Engineer: The target is the UPF0102 protein SACS_1235 from Acetobacteraceae: MAYQAGKQAEDAAAEFLARQGYTPLARRLRTPCGEIDLLVANDEWLLAIEVKQRTTLSEARYALSPQQSQRLLRAFAFILETRPDWQRPNTRLDVLVIDKTGRIEQIEDALRLY

The starting antibody Fv, numbered sequentially along its heavy (H:) and light (L:) chains, is: VH: QVQLVQSGAEVKKPGSSVKVSCKASGGFFNKFAANWVRQAPGQGLEWMGGILLIFGIINYAQKFQGRVTITADKSTSTAYMELSSLRSEDTAVYYCARPPNKHSFFLSGISVWGQGTTVTVSS VL: QSVLTQPPSASGTPGQRVTISCSGSSSNFGNSKVNWYQQLPGTAPKLLIYDNGKRPSGVPDRFSGSKSGTSASLAISGLQSEDEADYYCAASNLIQLTGVFGGGIKLTVL

Modelled complex:
């Protein structure tokens, strides 16, 4: 059973990405198409981050349904259209999976519809 | 800098299909939206559908839903639009077009237009 | 289905200022950005105004655009005979990720 991450998991994800040189642009960014947990950027990349808190490794394989994936990608597309100041040369949507011990696994380019 | 080159004119019979290609050159194919817009003789512009290549999101105008299929091939930097069950009112010039920004998907500032592909549907 | 409404025609005389309108609903205009296209006979449309009022390189500053609420306008000052063309407004539905054109307006320069 998948569930959304709590505030502490999102804080940990934001700090993890900050240590990798990303600047936070928004958290829990609501759009008419859905909500983005984290949006971060450096000079070359704009990353939308879905944060998942899991109890087992096997749950990561079932983290997002096709419908969830489409909503997230549409929300990200909405952001790109409405905030050109946030655009970067490269754009990606990643999933960060955080376990109970605070370990983080980053799944790059996690949501592609084709 | 970016150019869009479309396939040539076609003459088709009612009930058949047409597939128009749109090859991007001199730019970033995988980072742009491809839009398809048509114009029947003496009529206005009509958005048919589009694909946001970076995410693979495909959308169609409701009028064409079920008859239009938009695809893309990253390896050849080519987008395609196929219209099936052709009727005489489908006679038009078909344009592929893209916005100036890499991530603008919609009709927001479409500044790069292909040369157009004339499709004539006649018995 | 969403529609952008434009009057079918407009006219003006050389040297005058003409304003061309475009009306939408909140669903297709709300916080959307409006673009304007000029189409000369036998040619592909040309982007004239984007993001409500920005001009691409090569478009003279006598063309200006504005948007307020559910209405948008294209103004052409110093009207010239070469401005005789069809003009289209366009907007995006940012929720459905679809686009829409207005019906177009034929501008005649008298």

Analyst: Every structure and outcome here comes from prediction rather than measurement.

Engineer: The first trial pairs H:Phe55→Tyr with H:Phe106→Ile. Is that a gain or a loss for binding?

Analyst: A predicted loss, so the starting design remains the current lead. There, H:Phe55 in CDR-H2 lies against the target's Leu73, Phe76, Ala77, Leu80 and Thr91, while H:Phe106 in CDR-H3 rests on target Glu81. A tyrosine hydroxyl may be costly to bury in that mostly nonpolar patch. However, the variant cannot be placed reliably on the target, and either mutation could be responsible.

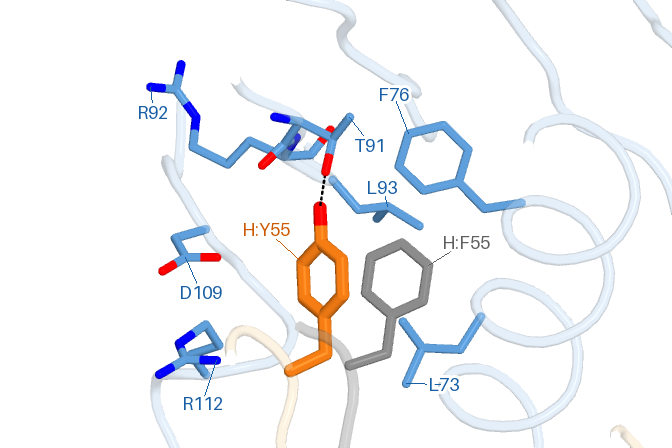
H:Phe55→Tyr, with the old side chain in gray, the new one in orange and target residues including Leu73, Phe76 and Thr91 in blue. These views use one predicted model apiece and draw its polar contacts as dashes; the text follows the consensus of the predictions, so the two can differ.

Engineer: Say what H:Gly56→Asn with H:Ser108→Lys does to the interaction.

Analyst: It loosens the modelled interaction greatly, and both are discarded. H:Gly56 in CDR-H2 grazes target Leu113 and Tyr114, and H:Ser108 in CDR-H3 just reaches target Glu81. Lysine might seem a natural partner for that glutamate, but no dependable binding arrangement emerges. Perhaps one or both sites need a small residue.

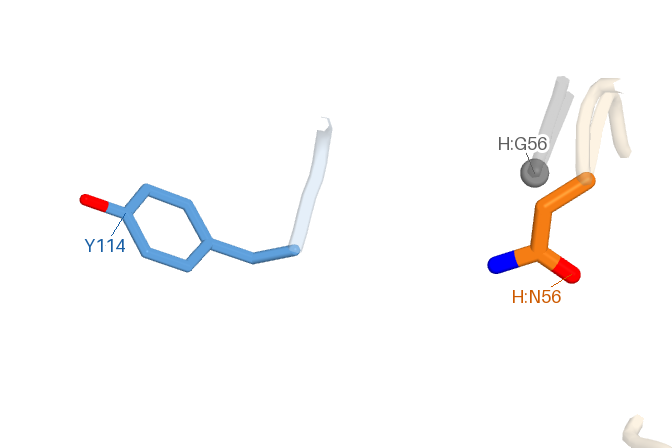
H:Gly56→Asn beside target Tyr114.

Engineer: What does H:Asn101→Arg do to the strength of the complex?

Analyst: It is predicted to weaken it, so asparagine stays. This CDR-H3 residue has no consistent contact with the target, and the arginine variant's placement is uncertain. The contacts do not explain the loss.

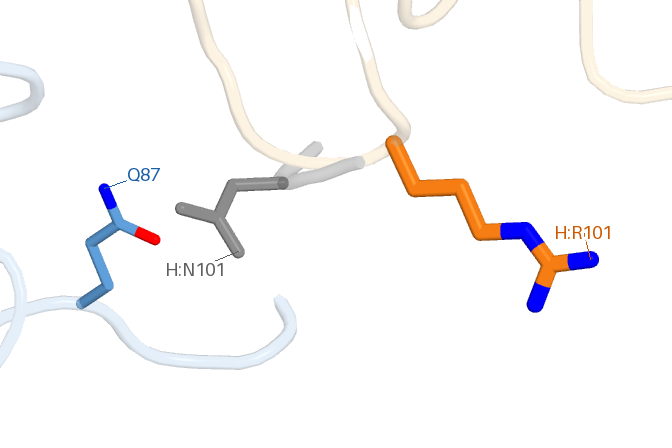
H:Asn101→Arg with target Gln87.

Engineer: Judge the L:Ile95→Phe variant: does binding drop?

Analyst: Yes, predicted binding drops steeply, and the current lead stands. L:Ile95 in CDR-L3 sits against Pro32 in a target loop, whereas the phenylalanine variant has no trustworthy docked position. Both side chains are hydrophobic, so the trouble may be the size and shape of the rigid ring.

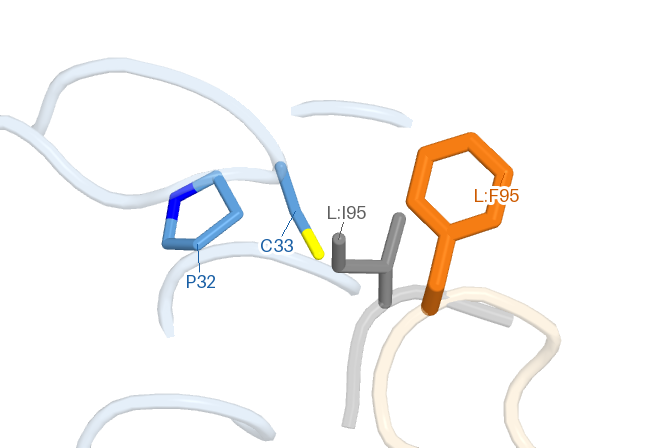
L:Ile95→Phe near target Pro32 and Cys33.

Engineer: Does H:His103→Gln improve complementarity at the interface?

Analyst: No, computed binding is about the same, and the mutation is not kept. H:His103 in CDR-H3 brushes the target's Leu80, Glu81, Gln87 and Arg88, while glutamine only skims Gln87. Neither polar side chain engages firmly, which may be why the exchange matters little.

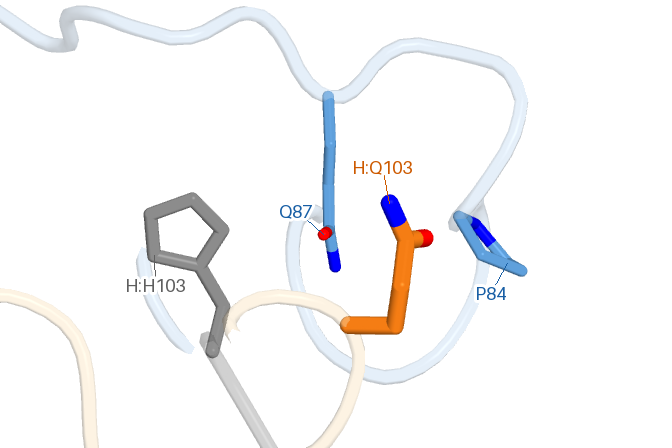
H:His103→Gln with target Pro84 and Gln87, the old binder superimposed on the new pose.

Engineer: Is L:Leu94→Tyr a gain or a loss, in your view?

Analyst: Seemingly neither; the prediction is a wash, and leucine stays. L:Leu94 in CDR-L3 contacts Phe78 and Glu81 on the target's helix. Tyrosine keeps Phe78 and meets Thr82 in place of Glu81, which looks like an even trade.

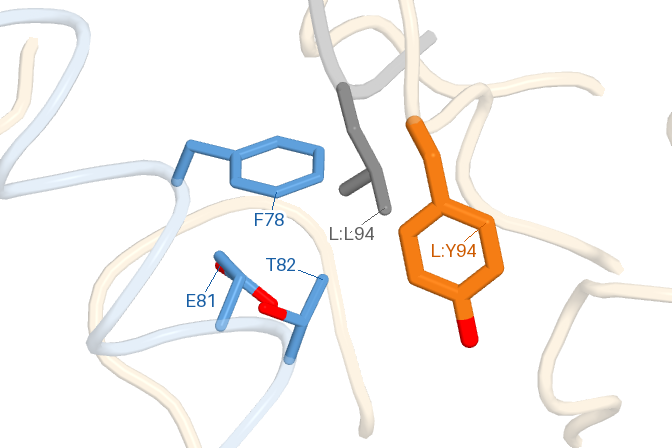
L:Leu94→Tyr with target Phe78, Glu81 and Thr82.

Engineer: Say what H:Ile57→Leu together with H:His103→Val does to the interaction.

Analyst: It tightens the predicted interaction, and this variant becomes the current lead. In CDR-H2, H:Ile57 touches target Leu73 and Arg74, and leucine retains only Arg74. At H:103, valine replaces histidine's glancing contacts with packing against target Leu80 and a backbone hydrogen bond to target Gln87.

Elsewhere, L:Leu97 picks up target Phe78, while contacts fall away between H:Phe55 and target Ala77, L:Leu94 and target Glu81, and L:Ile95 and target Pro32. Giving Leu80 a nonpolar neighbor plausibly helps, but this trial cannot assign the credit to either mutation.

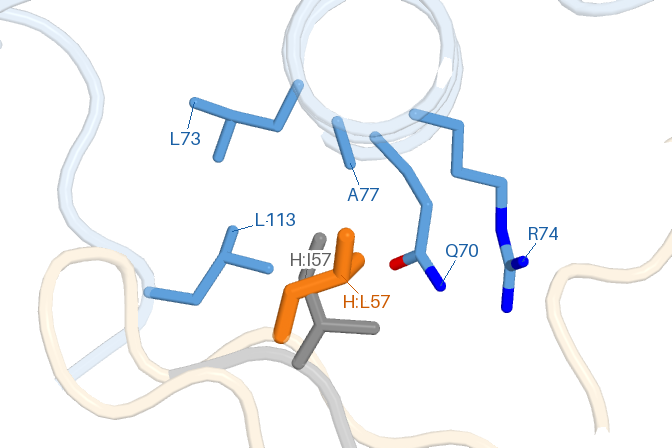
H:Ile57→Leu among target Gln70, Leu73, Arg74, Ala77 and Leu113.

Engineer: What does H:Leu57→Thr do to the strength of the complex?

Analyst: It weakens the modelled complex severely, so leucine is retained. Leucine lies along target Arg74, and with threonine the antibody has no reliable placement. Although arginine ends in a charge, its hydrocarbon stem offers a surface for packing. A shorter, more polar threonine probably covers that surface poorly.

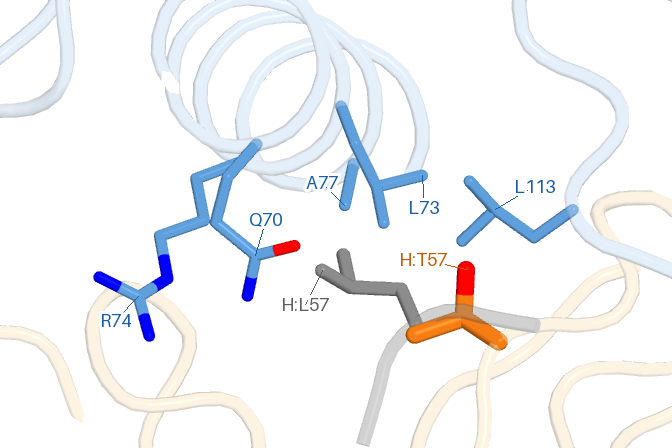
H:Leu57→Thr with target residues including Leu73, Arg74 and Ala77.

Engineer: Judge H:Gly56→Lys: does binding drop?

Analyst: Yes, it is predicted to drop, and glycine stays. Where glycine lightly touches target Leu113 and Tyr114, lysine leans on Tyr114. H:Phe55 also regains target Ala77, and H:Phe105 reaches target Ala77 and Phe78. Against that, the hydrogen bond between the backbones of H:Phe55 and target Leu113 disappears, framework residue H:Lys74 leaves Tyr114, and L:Leu97 leaves Phe78.

My inference is that glycine lets this loop lie close to the target's backbone. That also fits the earlier loss with asparagine here, although that trial includes another mutation.

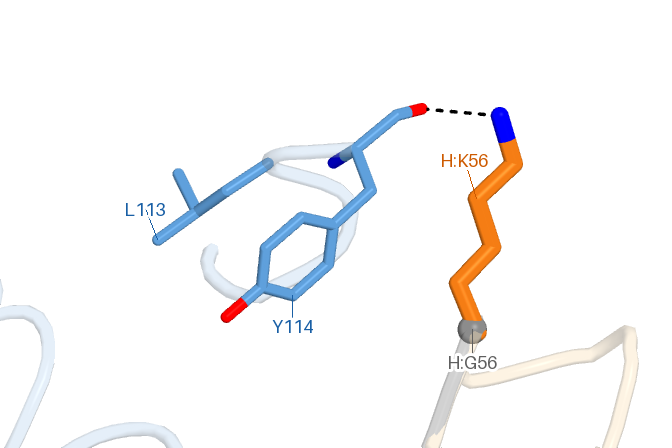
H:Gly56→Lys beside target Leu113 and Tyr114.

Engineer: Does H:Val103→Phe improve complementarity?

Analyst: Yes, computed binding improves, and the mutation joins H:Leu57 in the current lead. Valine has the contact with target Leu80 and the backbone hydrogen bond to target Gln87. Phenylalanine gives up that bond but packs against both residues. Meanwhile, H:Phe55 gains target Ala77 and Thr91, H:Ile58 forms a backbone hydrogen bond to target Gln70, and L:Leu97 loses target Phe78.

A broad nonpolar ring seems to span the gap from the target's helix to its neighboring loop better than small valine or the more polar histidine and glutamine.

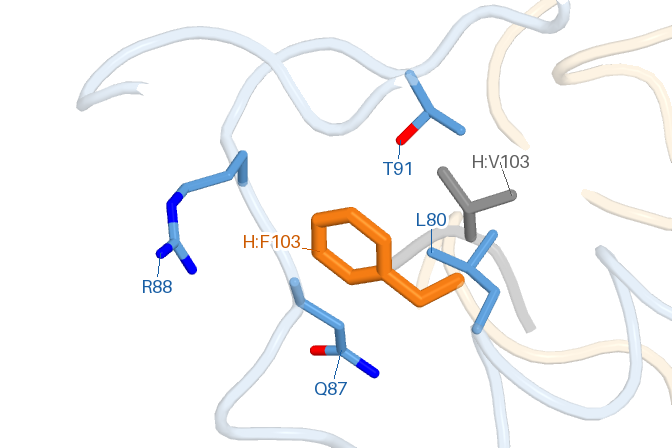
H:Val103→Phe with target Leu80, Gln87, Arg88 and Thr91.

Engineer: Would you call H:Ile58→Val a gain or a loss?

Analyst: Neither, as predicted binding holds about level, and isoleucine remains. Both versions of this CDR-H2 residue make the backbone hydrogen bond to target Gln70. A main-chain interaction presumably has little need for the carbon that valine lacks.

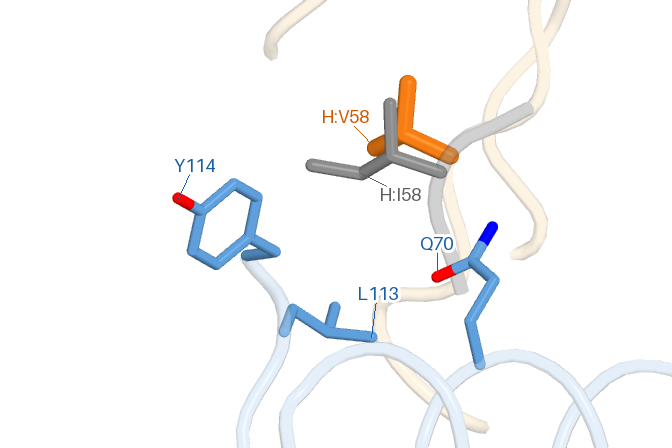
H:Ile58→Val near target Gln70, Leu113 and Tyr114.

Engineer: Say what H:Ile54→Trp does to the interaction.

Analyst: It loosens it sharply in the prediction and is rejected. In the current lead, H:Ile54 in CDR-H2 nestles against target Leu80 and makes a backbone hydrogen bond to target Arg112. Tryptophan loses both and settles on target Thr91, which H:Phe55 no longer contacts. The bulky indole may crowd its neighbor and unseat the loop.

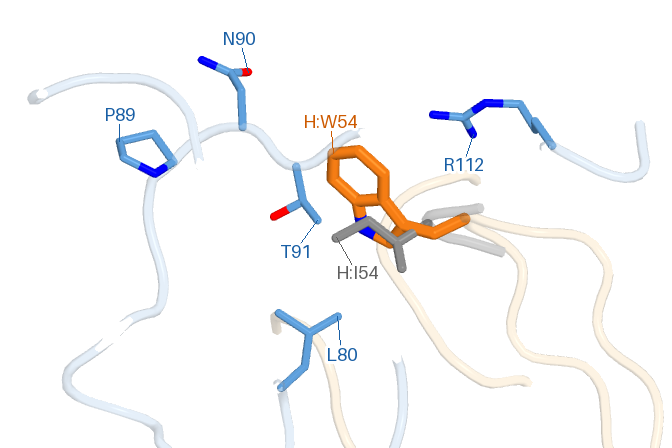
H:Ile54→Trp among target Leu80, Pro89, Asn90, Thr91 and Arg112.

Engineer: What does H:Leu57→Phe do to the strength of the complex?

Analyst: It is predicted to strengthen it, and it is carried into the current lead alongside H:Phe103. Leucine at this stage contacts target Leu73 and Arg74, and phenylalanine keeps both while extending to Ala77. In addition, H:Ile58 comes against target Tyr114, and L:Ile95 gains a backbone hydrogen bond to Arg74.

With isoleucine and leucine workable here and threonine much poorer, the site appears to reward hydrophobic coverage of the helix face, and the ring reaches furthest along it.

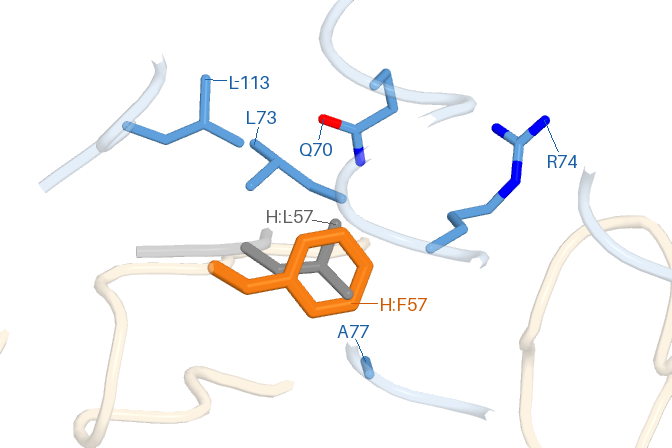
H:Leu57→Phe with target Gln70, Leu73, Arg74, Ala77 and Leu113.

Engineer: Judge H:Asn101→Arg combined with L:Asn93→Asp: does binding drop?

Analyst: Yes, modelled binding drops, so neither is adopted. Neither asparagine has a stable target contact, nor does the new aspartate in CDR-L3. Arginine does engage, hydrogen bonding to the backbone of target Glu81 and resting on target Pro84. H:Lys31 in CDR-H1 gains hydrogen bonds to the target's Pro89 backbone and Asn90, and H:Phe103 reaches Pro89.

However, H:Leu52 and H:Phe55 both lose target Ala77, and H:Ile58 loses its bond to target Gln70. The new contacts may come at the expense of CDR-H2's fit on the helix. Arginine alone also fares worse in the starting design, which makes it a suspect without clearing the aspartate.

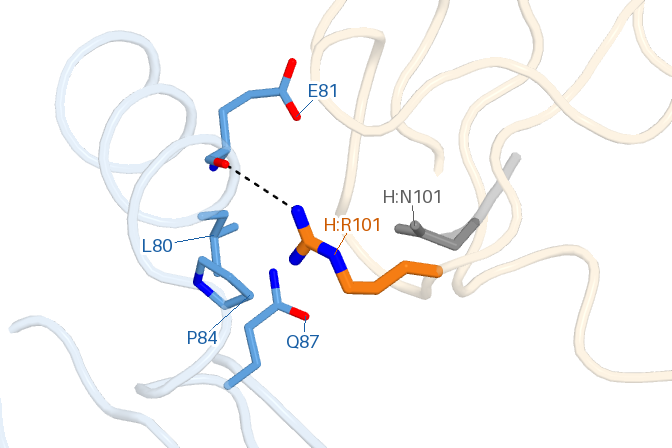
H:Asn101→Arg with target Leu80, Glu81, Pro84 and Gln87.

Engineer: Which design comes out best overall?

Analyst: The one carrying H:Ile57→Phe and H:His103→Phe, reached through leucine and valine respectively. It is predicted to bind far better than the start, with a confidently modelled interface.

Its sequence is: VH: QVQLVQSGAEVKKPGSSVKVSCKASGGFFNKFAANWVRQAPGQGLEWMGGILLIFGFINYAQKFQGRVTITADKSTSTAYMELSSLRSEDTAVYYCARPPNKFSFFLSGISVWGQGTTVTVSS VL: QSVLTQPPSASGTPGQRVTISCSGSSSNFGNSKVNWYQQLPGTAPKLLIYDNGKRPSGVPDRFSGSKSGTSASLAISGLQSEDEADYYCAASNLIQLTGVFGGGIKLTVL

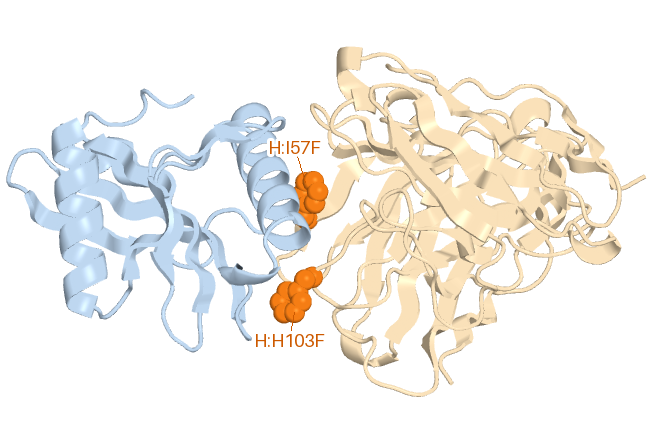
The whole final complex, with the target in pale blue, the binder in pale orange and the side chains that differ from the start as orange spheres.

Engineer: What does this target want from a binder?

Analyst: The predictions favor hydrophobic coverage of the target's helix from Leu73 to Leu80. CDR-H2 supplies much of it through H:Leu52, H:Ile54, H:Phe55 and H:Phe57, while H:Phe103 links target Leu80 to Gln87 and Arg88. Phenylalanine is the best residue tried at both H:57 and H:103. L:Leu94 and L:Leu97 extend the packing over target Pro32, Cys33, Arg74 and Phe78.

Backbone hydrogen bonds surround this core: H:Gly56 pairs with target Leu113, H:Ile58 with target Gln70, L:Ile95 with target Arg74, and H:Phe105, H:Leu107 and H:Ser108 with target Glu81. Valine at H:58 and tyrosine at L:94 are tolerated without clear benefit.

The predictions also favor keeping glycine at H:56 and isoleucine at H:54 and L:95, where the aromatic replacements fare much worse. They argue against threonine at H:57, arginine at H:101 and, less certainly, tyrosine at H:55. Added bulk seems to pay where it extends nonpolar packing while leaving CDR-H2 seated on the target.